# Changing a minibinder against a Eubacterium conserved domain protein

Target, a conserved domain protein from Eubacterium: MPEQKGVFVTKYELTDEEYAKMWEESKNNLGRIEPDEQLKELGLITEKGEYVRSKSEKIIADTLTKNNINYVYELPLRLKGYGTVKPDFTVLNKRTRQEYVWEHFGMMDDSIYVKNAIKKIEQYGKSGYVQGRNFIATFESKEAPLNTVTINRVIQDFFQ

Starting minibinder: MTDEELAEKIEKIYQAIMKENPNVSRKEGGDYLYGMKDAVDEGDFEKVFRLFAEFMEIVEEKRQ

The site includes a target helix bearing V114, K115, I118, K119, I121 and E122, strand residue F139, a loop from V130 to R133, and a second helix bearing R153, D157 and F158. The binder meets it mainly with helices 1 and 3. Binder residues run from 1 to 64, so all higher numbers belong to the target.

All structures and outcomes here are computed predictions, not laboratory measurements. Each mutant is made from and compared with the template, the best design so far.

## I13->L/F45->W

Problem: What follows from I13->L in helix 1 and F45->W in helix 3?

Solution: The pair is expected to hurt binding badly. In the template, I13 rests on target I118, I121 and E122, and F45 on S111 and K115. The mutant has no reliable bound structure. Leucine's different branching or tryptophan's bulk could spoil the fit.

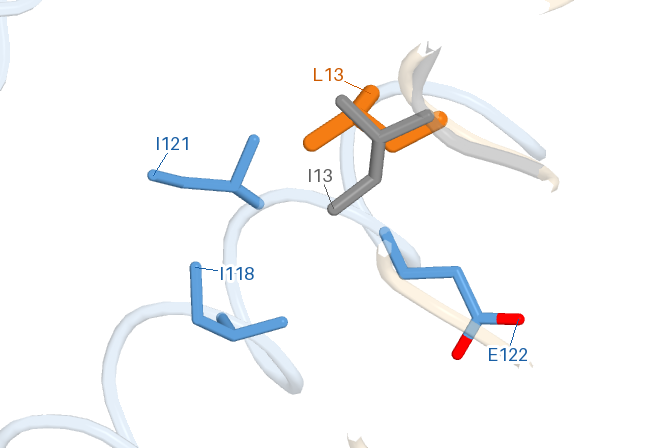
I13->L overlaid on the template's pose near I118, I121 and E122, with the old side chain gray, the new orange and target residues blue. In every panel, a dashed line is a polar contact in that particular model; some don't hold up in repeat predictions, and the text doesn't count them.

## F45->Y/E46->K

Problem: How do F45->Y and E46->K, neighbors in helix 3, affect binding?

Solution: They are expected to enhance affinity greatly, and this mutant becomes the template. Y45 keeps the contacts with S111 and K115. E46 had no stable partner, whereas K46 grazes D109 and E143. A positive charge plausibly suits these acids, though the hydroxyl may also contribute. Meanwhile, binder E60 now sits near the like-charged D157.

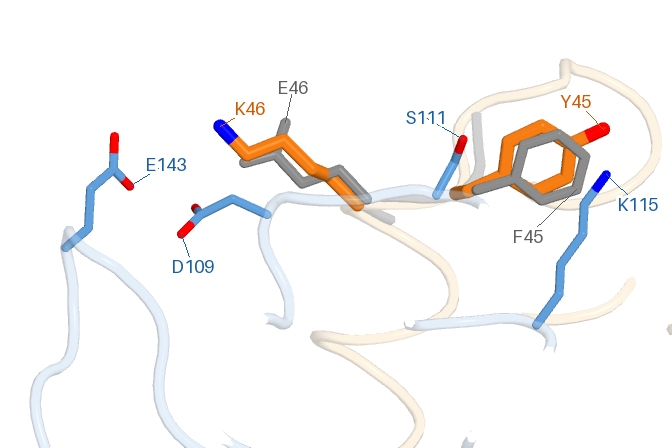
F45->Y/E46->K with D109, S111, K115 and E143.

## L6->G/K12->T/R63->Y

Problem: What happens with L6->G and K12->T in helix 1, plus R63->Y in helix 3?

Solution: By the model, this mutant is far less likely to bind. L6 had covered K115 and I118, K12 touched E122, and R63 met F158 and hydrogen-bonded to D157's backbone. No convincing complex emerges. Glycine removes packing and weakens helices, making it one suspect among three.

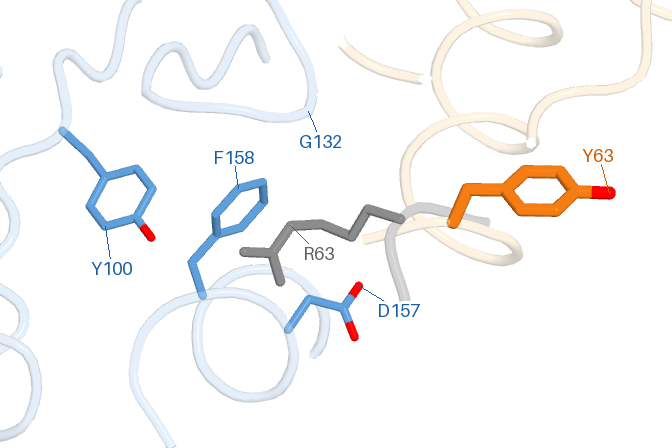
R63->Y overlaid on the template's pose near G132, D157 and F158.

## E60->D

Problem: Does shortening an acid in helix 3 by one carbon, E60->D, matter?

Solution: The change is computed to be strongly favorable and joins the template. E60 touched F158 but lay near the negative D157. D60 retains F158, leaves that pairing behind, and both packs against and hydrogen-bonds to Q131. The shorter reach apparently trades repulsion for a polar partner.

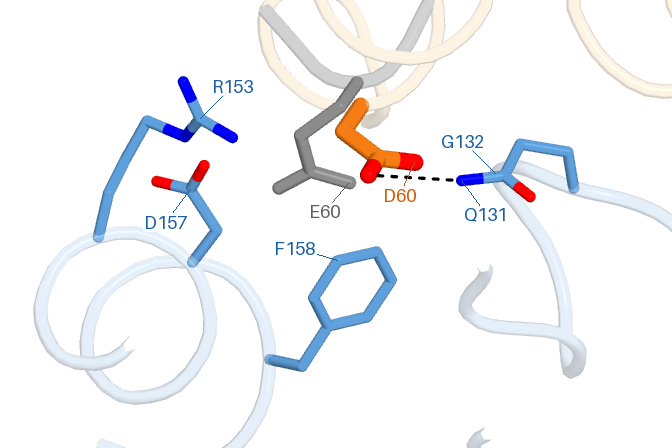
E60->D with Q131, D157 and F158.

## I17->Q

Problem: What does the polar substitution I17->Q do in helix 1?

Solution: It is expected to reduce affinity sharply. I17 lay against V130 and Q131, while glutamine keeps only Q131, and binder N21 loses its hydrogen bond to Q131's backbone. New links from D3 to K115 and D60 to G132 do not compensate. Nonpolar packing seems to steady the binder against this loop.

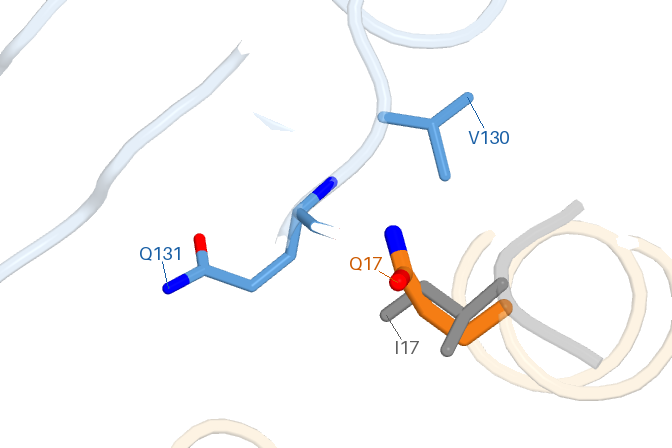
I17->Q with V130 and Q131.

## R63->H

Problem: How does R63->H, at the end of helix 3, fare?

Solution: Predicted binding stays about level, so R63 remains. Histidine preserves the contacts with G132 and F158 and the hydrogen bond to D157's backbone, adding some packing on D157. Arginine's length and charge appear dispensable.

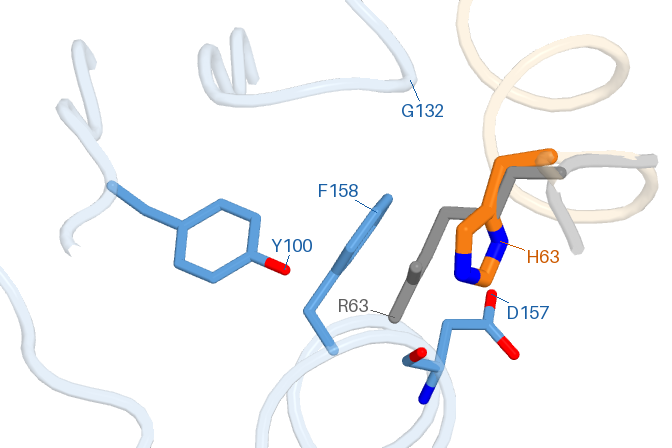
R63->H with G132, D157 and F158.

## F49->L

Problem: What comes of replacing a helix 3 aromatic through F49->L?

Solution: The change is computed to be neutral and is not kept. Leucine reaches the same nonpolar M108, V114 and F139, suggesting that a ring is unnecessary. Elsewhere, salt bridges appear (D3 to K115, D60 to R153) as packing disappears (I10 on I118, M56 on F139).

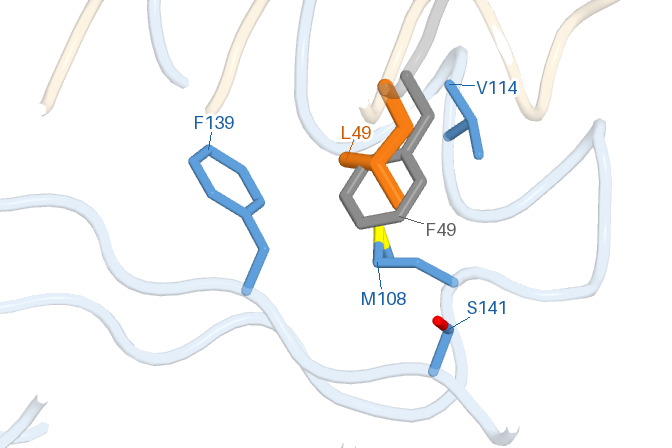
F49->L with M108, V114 and F139.

## Y45->F/D60->E

Problem: What if Y45->F and D60->E restore two starting residues in helix 3?

Solution: Together they are expected to hurt considerably. Position 45 still touches S111 and K115, but E60 gives up Q131 and again approaches D157. That fits the earlier result at position 60, although the lost hydroxyl may matter too.

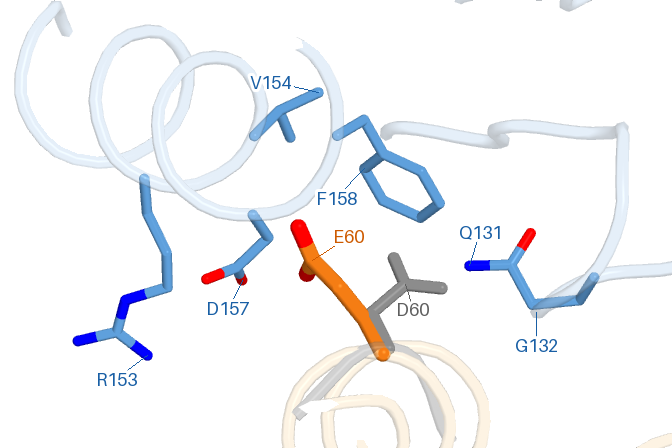
D60->E with Q131, D157 and F158.

## K9->H/Y45->V/D60->E

Problem: What results from K9->H in helix 1 with Y45->V and D60->E in helix 3?

Solution: By the model, binding is about as likely as before, and the template stands. H9 replaces a salt bridge to E122 with a hydrogen bond, and V45 trades K115 for V114. E60 again loses Q131 and nears D157, while M1 gains K119 and M56's backbone bonds to Q131. These shifts may offset the longer acid's cost.

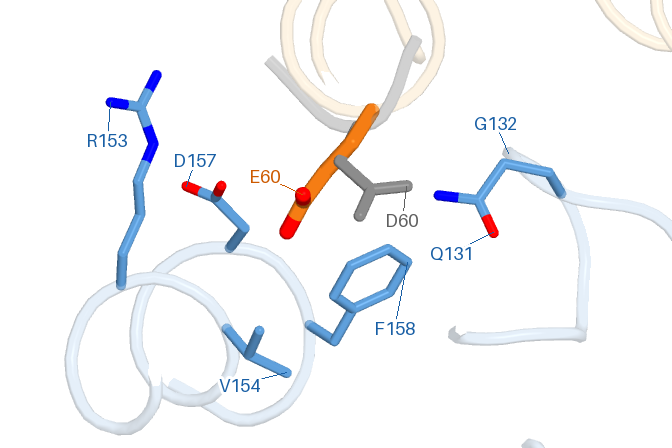
D60->E with Q131, D157 and F158.

## E20->D/F49->Y

Problem: How does the binder respond to E20->D in helix 1 and F49->Y in helix 3?

Solution: The combination is computed to be highly unfavorable. E20 had touched V130 and formed a salt bridge with R133, and F49 sat on M108, V114 and F139. The mutant's placement is uncertain. Aspartate may fall short of R133, or tyrosine may bury its hydroxyl in nonpolar surroundings.

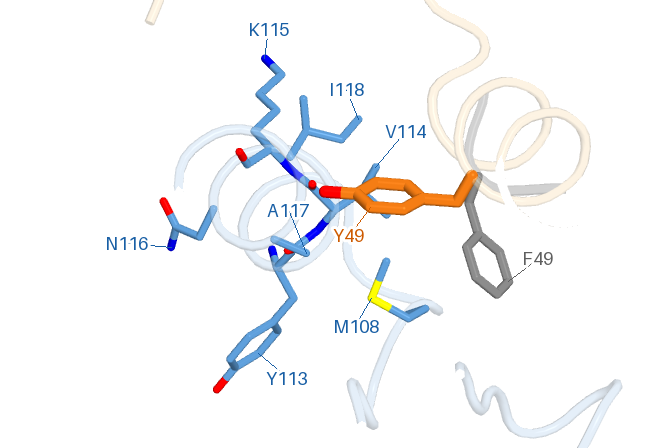
F49->Y overlaid on the template's pose near M108 and V114.

## K9->E

Problem: What does the charge reversal K9->E do in helix 1?

Solution: It is expected to reduce affinity severely. K9 lay along K119 and paired with the negative E122, and with glutamate no dependable binding arrangement is found. Repulsion from E122 is the likely cause.

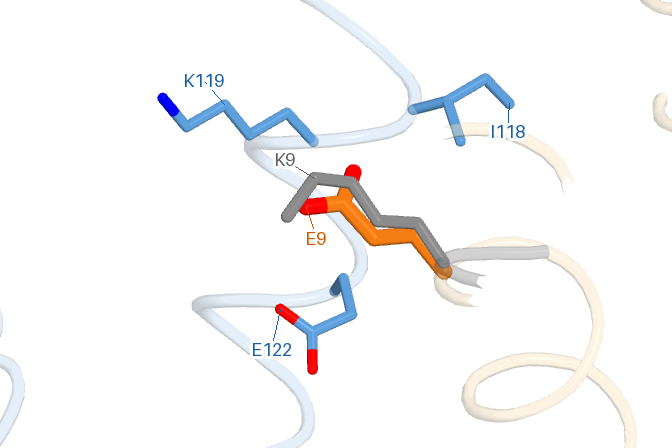
K9->E with I118, K119 and E122.

## L6->F/I13->L

Problem: What is the effect of two nonpolar swaps in helix 1, L6->F and I13->L?

Solution: The model makes binding much less likely. Both original residues packed against I118, and the mutant cannot be placed with confidence. Shape may matter as much as hydrophobicity here. Both mutants carrying L13 fare poorly, but neither tests it alone.

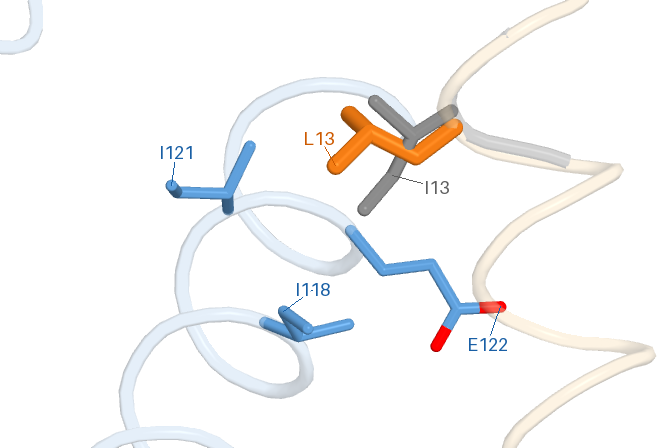
I13->L overlaid on the template's pose near I118, I121 and E122.

## G35->H/D60->E

Problem: Where does G35->H in helix 2 lead when combined with D60->E?

Solution: A large loss of affinity is expected. Neither residue at 35 makes lasting contact with the target, whereas E60 once more exchanges Q131 for proximity to D157. Position 60 is the likelier cause, though H35 could affect the binder's fold.

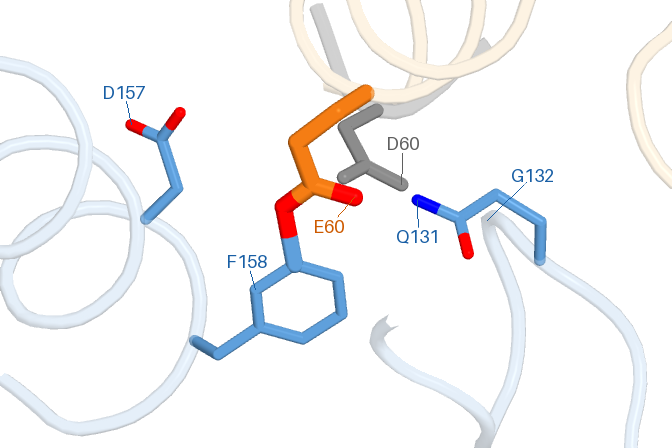
D60->E with Q131, D157 and F158.

## F49->L/E57->N

Problem: How do F49->L and E57->N act together in helix 3?

Solution: They are expected neither to help nor to hurt, and neither is adopted. L49 keeps all three nonpolar partners, and N57 hydrogen-bonds to R153, which E57 only brushed. D3 gains a salt bridge to K115, while M56 loses F139. An extra hydrogen bond need not bring a net gain.

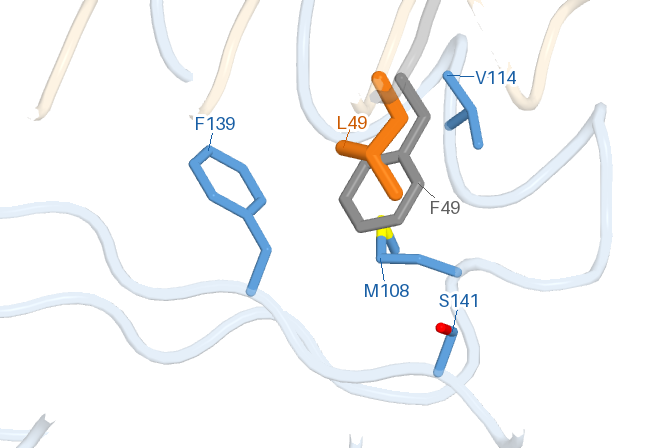
F49->L with M108, V114 and F139.

## E57->M

Problem: What happens when E57->M removes a charge from helix 3?

Solution: Predicted affinity is essentially unchanged, and the template keeps E57. Methionine, like glutamate, only skims R153, so this position seems to contribute little.

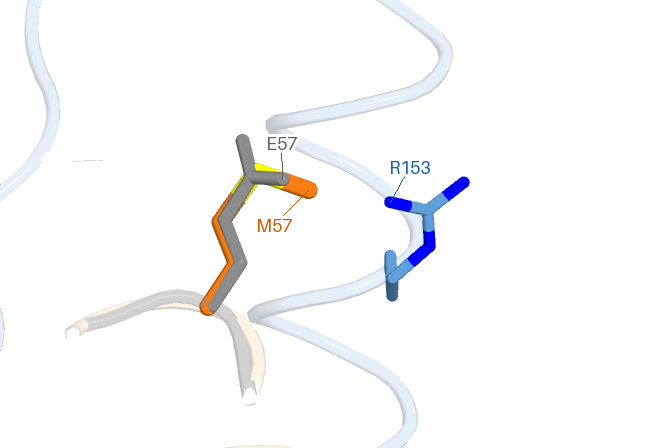
E57->M with R153.

## F49->Q

Problem: What does an amide do in helix 3, through F49->Q?

Solution: This change is expected to hurt greatly. The contacts with M108, V114 and F139 give way to an unresolved binding mode. Since leucine is tolerated, polarity is a likelier problem than the missing ring: an amide sheds water here with little to bond to.

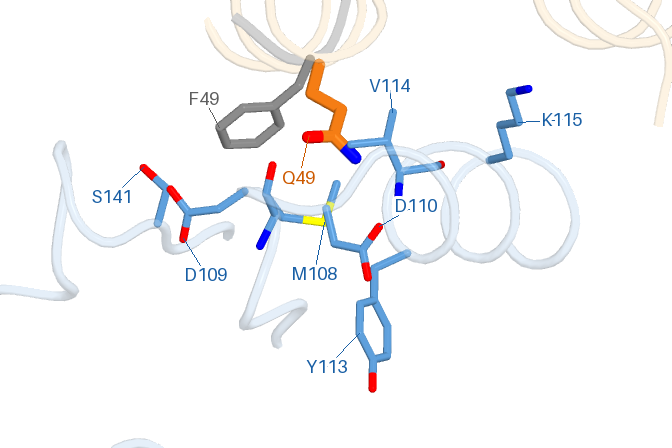
F49->Q overlaid on the template's pose near M108 and V114.

## K46->A/F49->N/A53->W

Problem: What follows from K46->A, F49->N and A53->W, all in helix 3?

Solution: The trio is computed to be very unfavorable, yielding no trustworthy complex. It removes the charge near D109 and E143, puts an amide at the nonpolar patch, and adds bulk where A53 met F139. Any of these could be responsible.

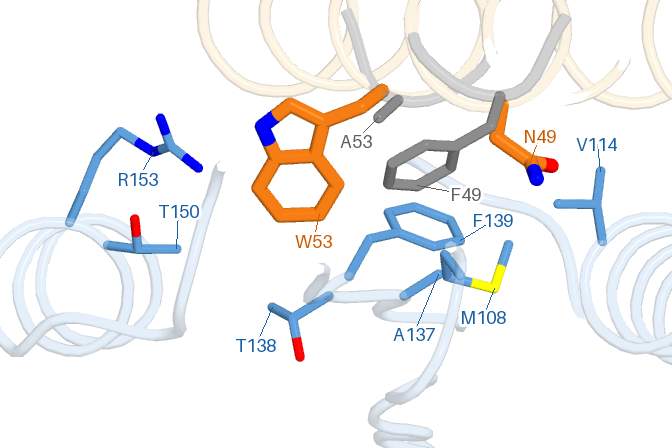
F49->N/A53->W overlaid on the template's pose near M108, V114 and F139.

## K9->H/F49->A/R63->A

Problem: How does K9->H in helix 1 fare with F49->A and R63->A in helix 3?

Solution: The set is expected to help, and all three enter the template. H9 keeps K119 and hydrogen-bonds to E122 in place of the salt bridge, while M1 gains K119. A49 retains M108 and V114 but loses F139, and A63 keeps only G132. These contacts do not readily explain the gain, and no single change can be credited.

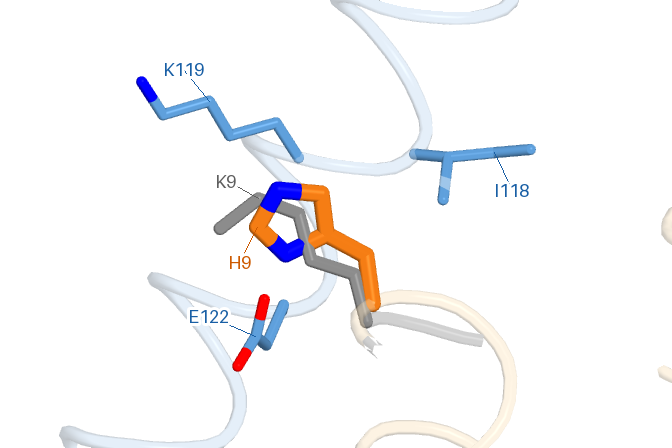
K9->H with I118, K119 and E122.

## H9->M

Problem: What does the nonpolar H9->M do in helix 1?

Solution: Computed binding hardly moves, so H9 stays. Methionine lies against K119 and E122 without the hydrogen bond, suggesting that packing suffices when the side chain is not acidic.

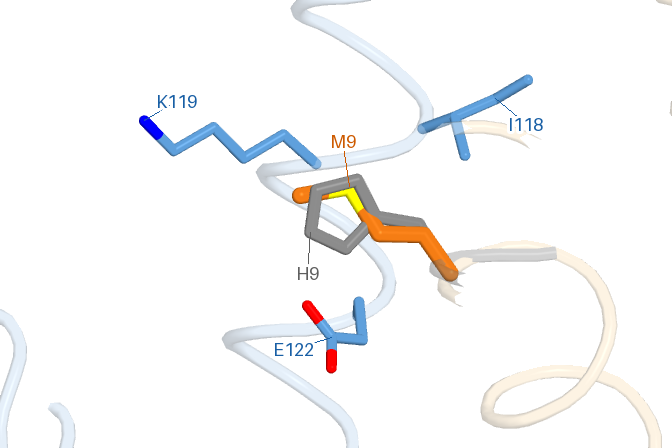
H9->M with I118, K119 and E122.

## The resulting design

The best design carries K9->H/F45->Y/E46->K/F49->A/E60->D/R63->A. By the model, it is far more likely to bind than the starting design, and its interface is predicted with confidence.

Final sequence: MTDEELAEHIEKIYQAIMKENPNVSRKEGGDYLYGMKDAVDEGDYKKVARLFAEFMEIVDEKAQ

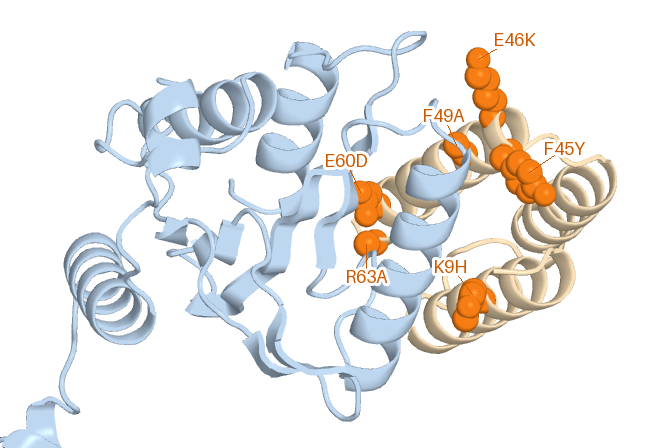
The final complex, with the target pale blue, the binder pale orange and side chains that differ from the start as orange spheres.

## What this target wants

The predictions favor a nonpolar core, with binder L6, I10, I13 and F52 around target I118, A53 and M56 on F139, and I17 against the Q131 loop. Position 49, facing M108 and V114, accepts phenylalanine, leucine or, in combination, alanine.

Around that core, they favor a short acid at 60 that bonds to Q131, and Y45 together with K46, which finally forms a salt bridge with E143. Position 9 accepts lysine, histidine or methionine beside E122, while 57 and 63 are fairly permissive.

They disfavor glutamine at 17 or 49, and glutamate at 9 or, usually, at 60, where it approaches a target acid. Altering L6, I13, E20 or A53 also looks risky, though that evidence comes only from combined changes.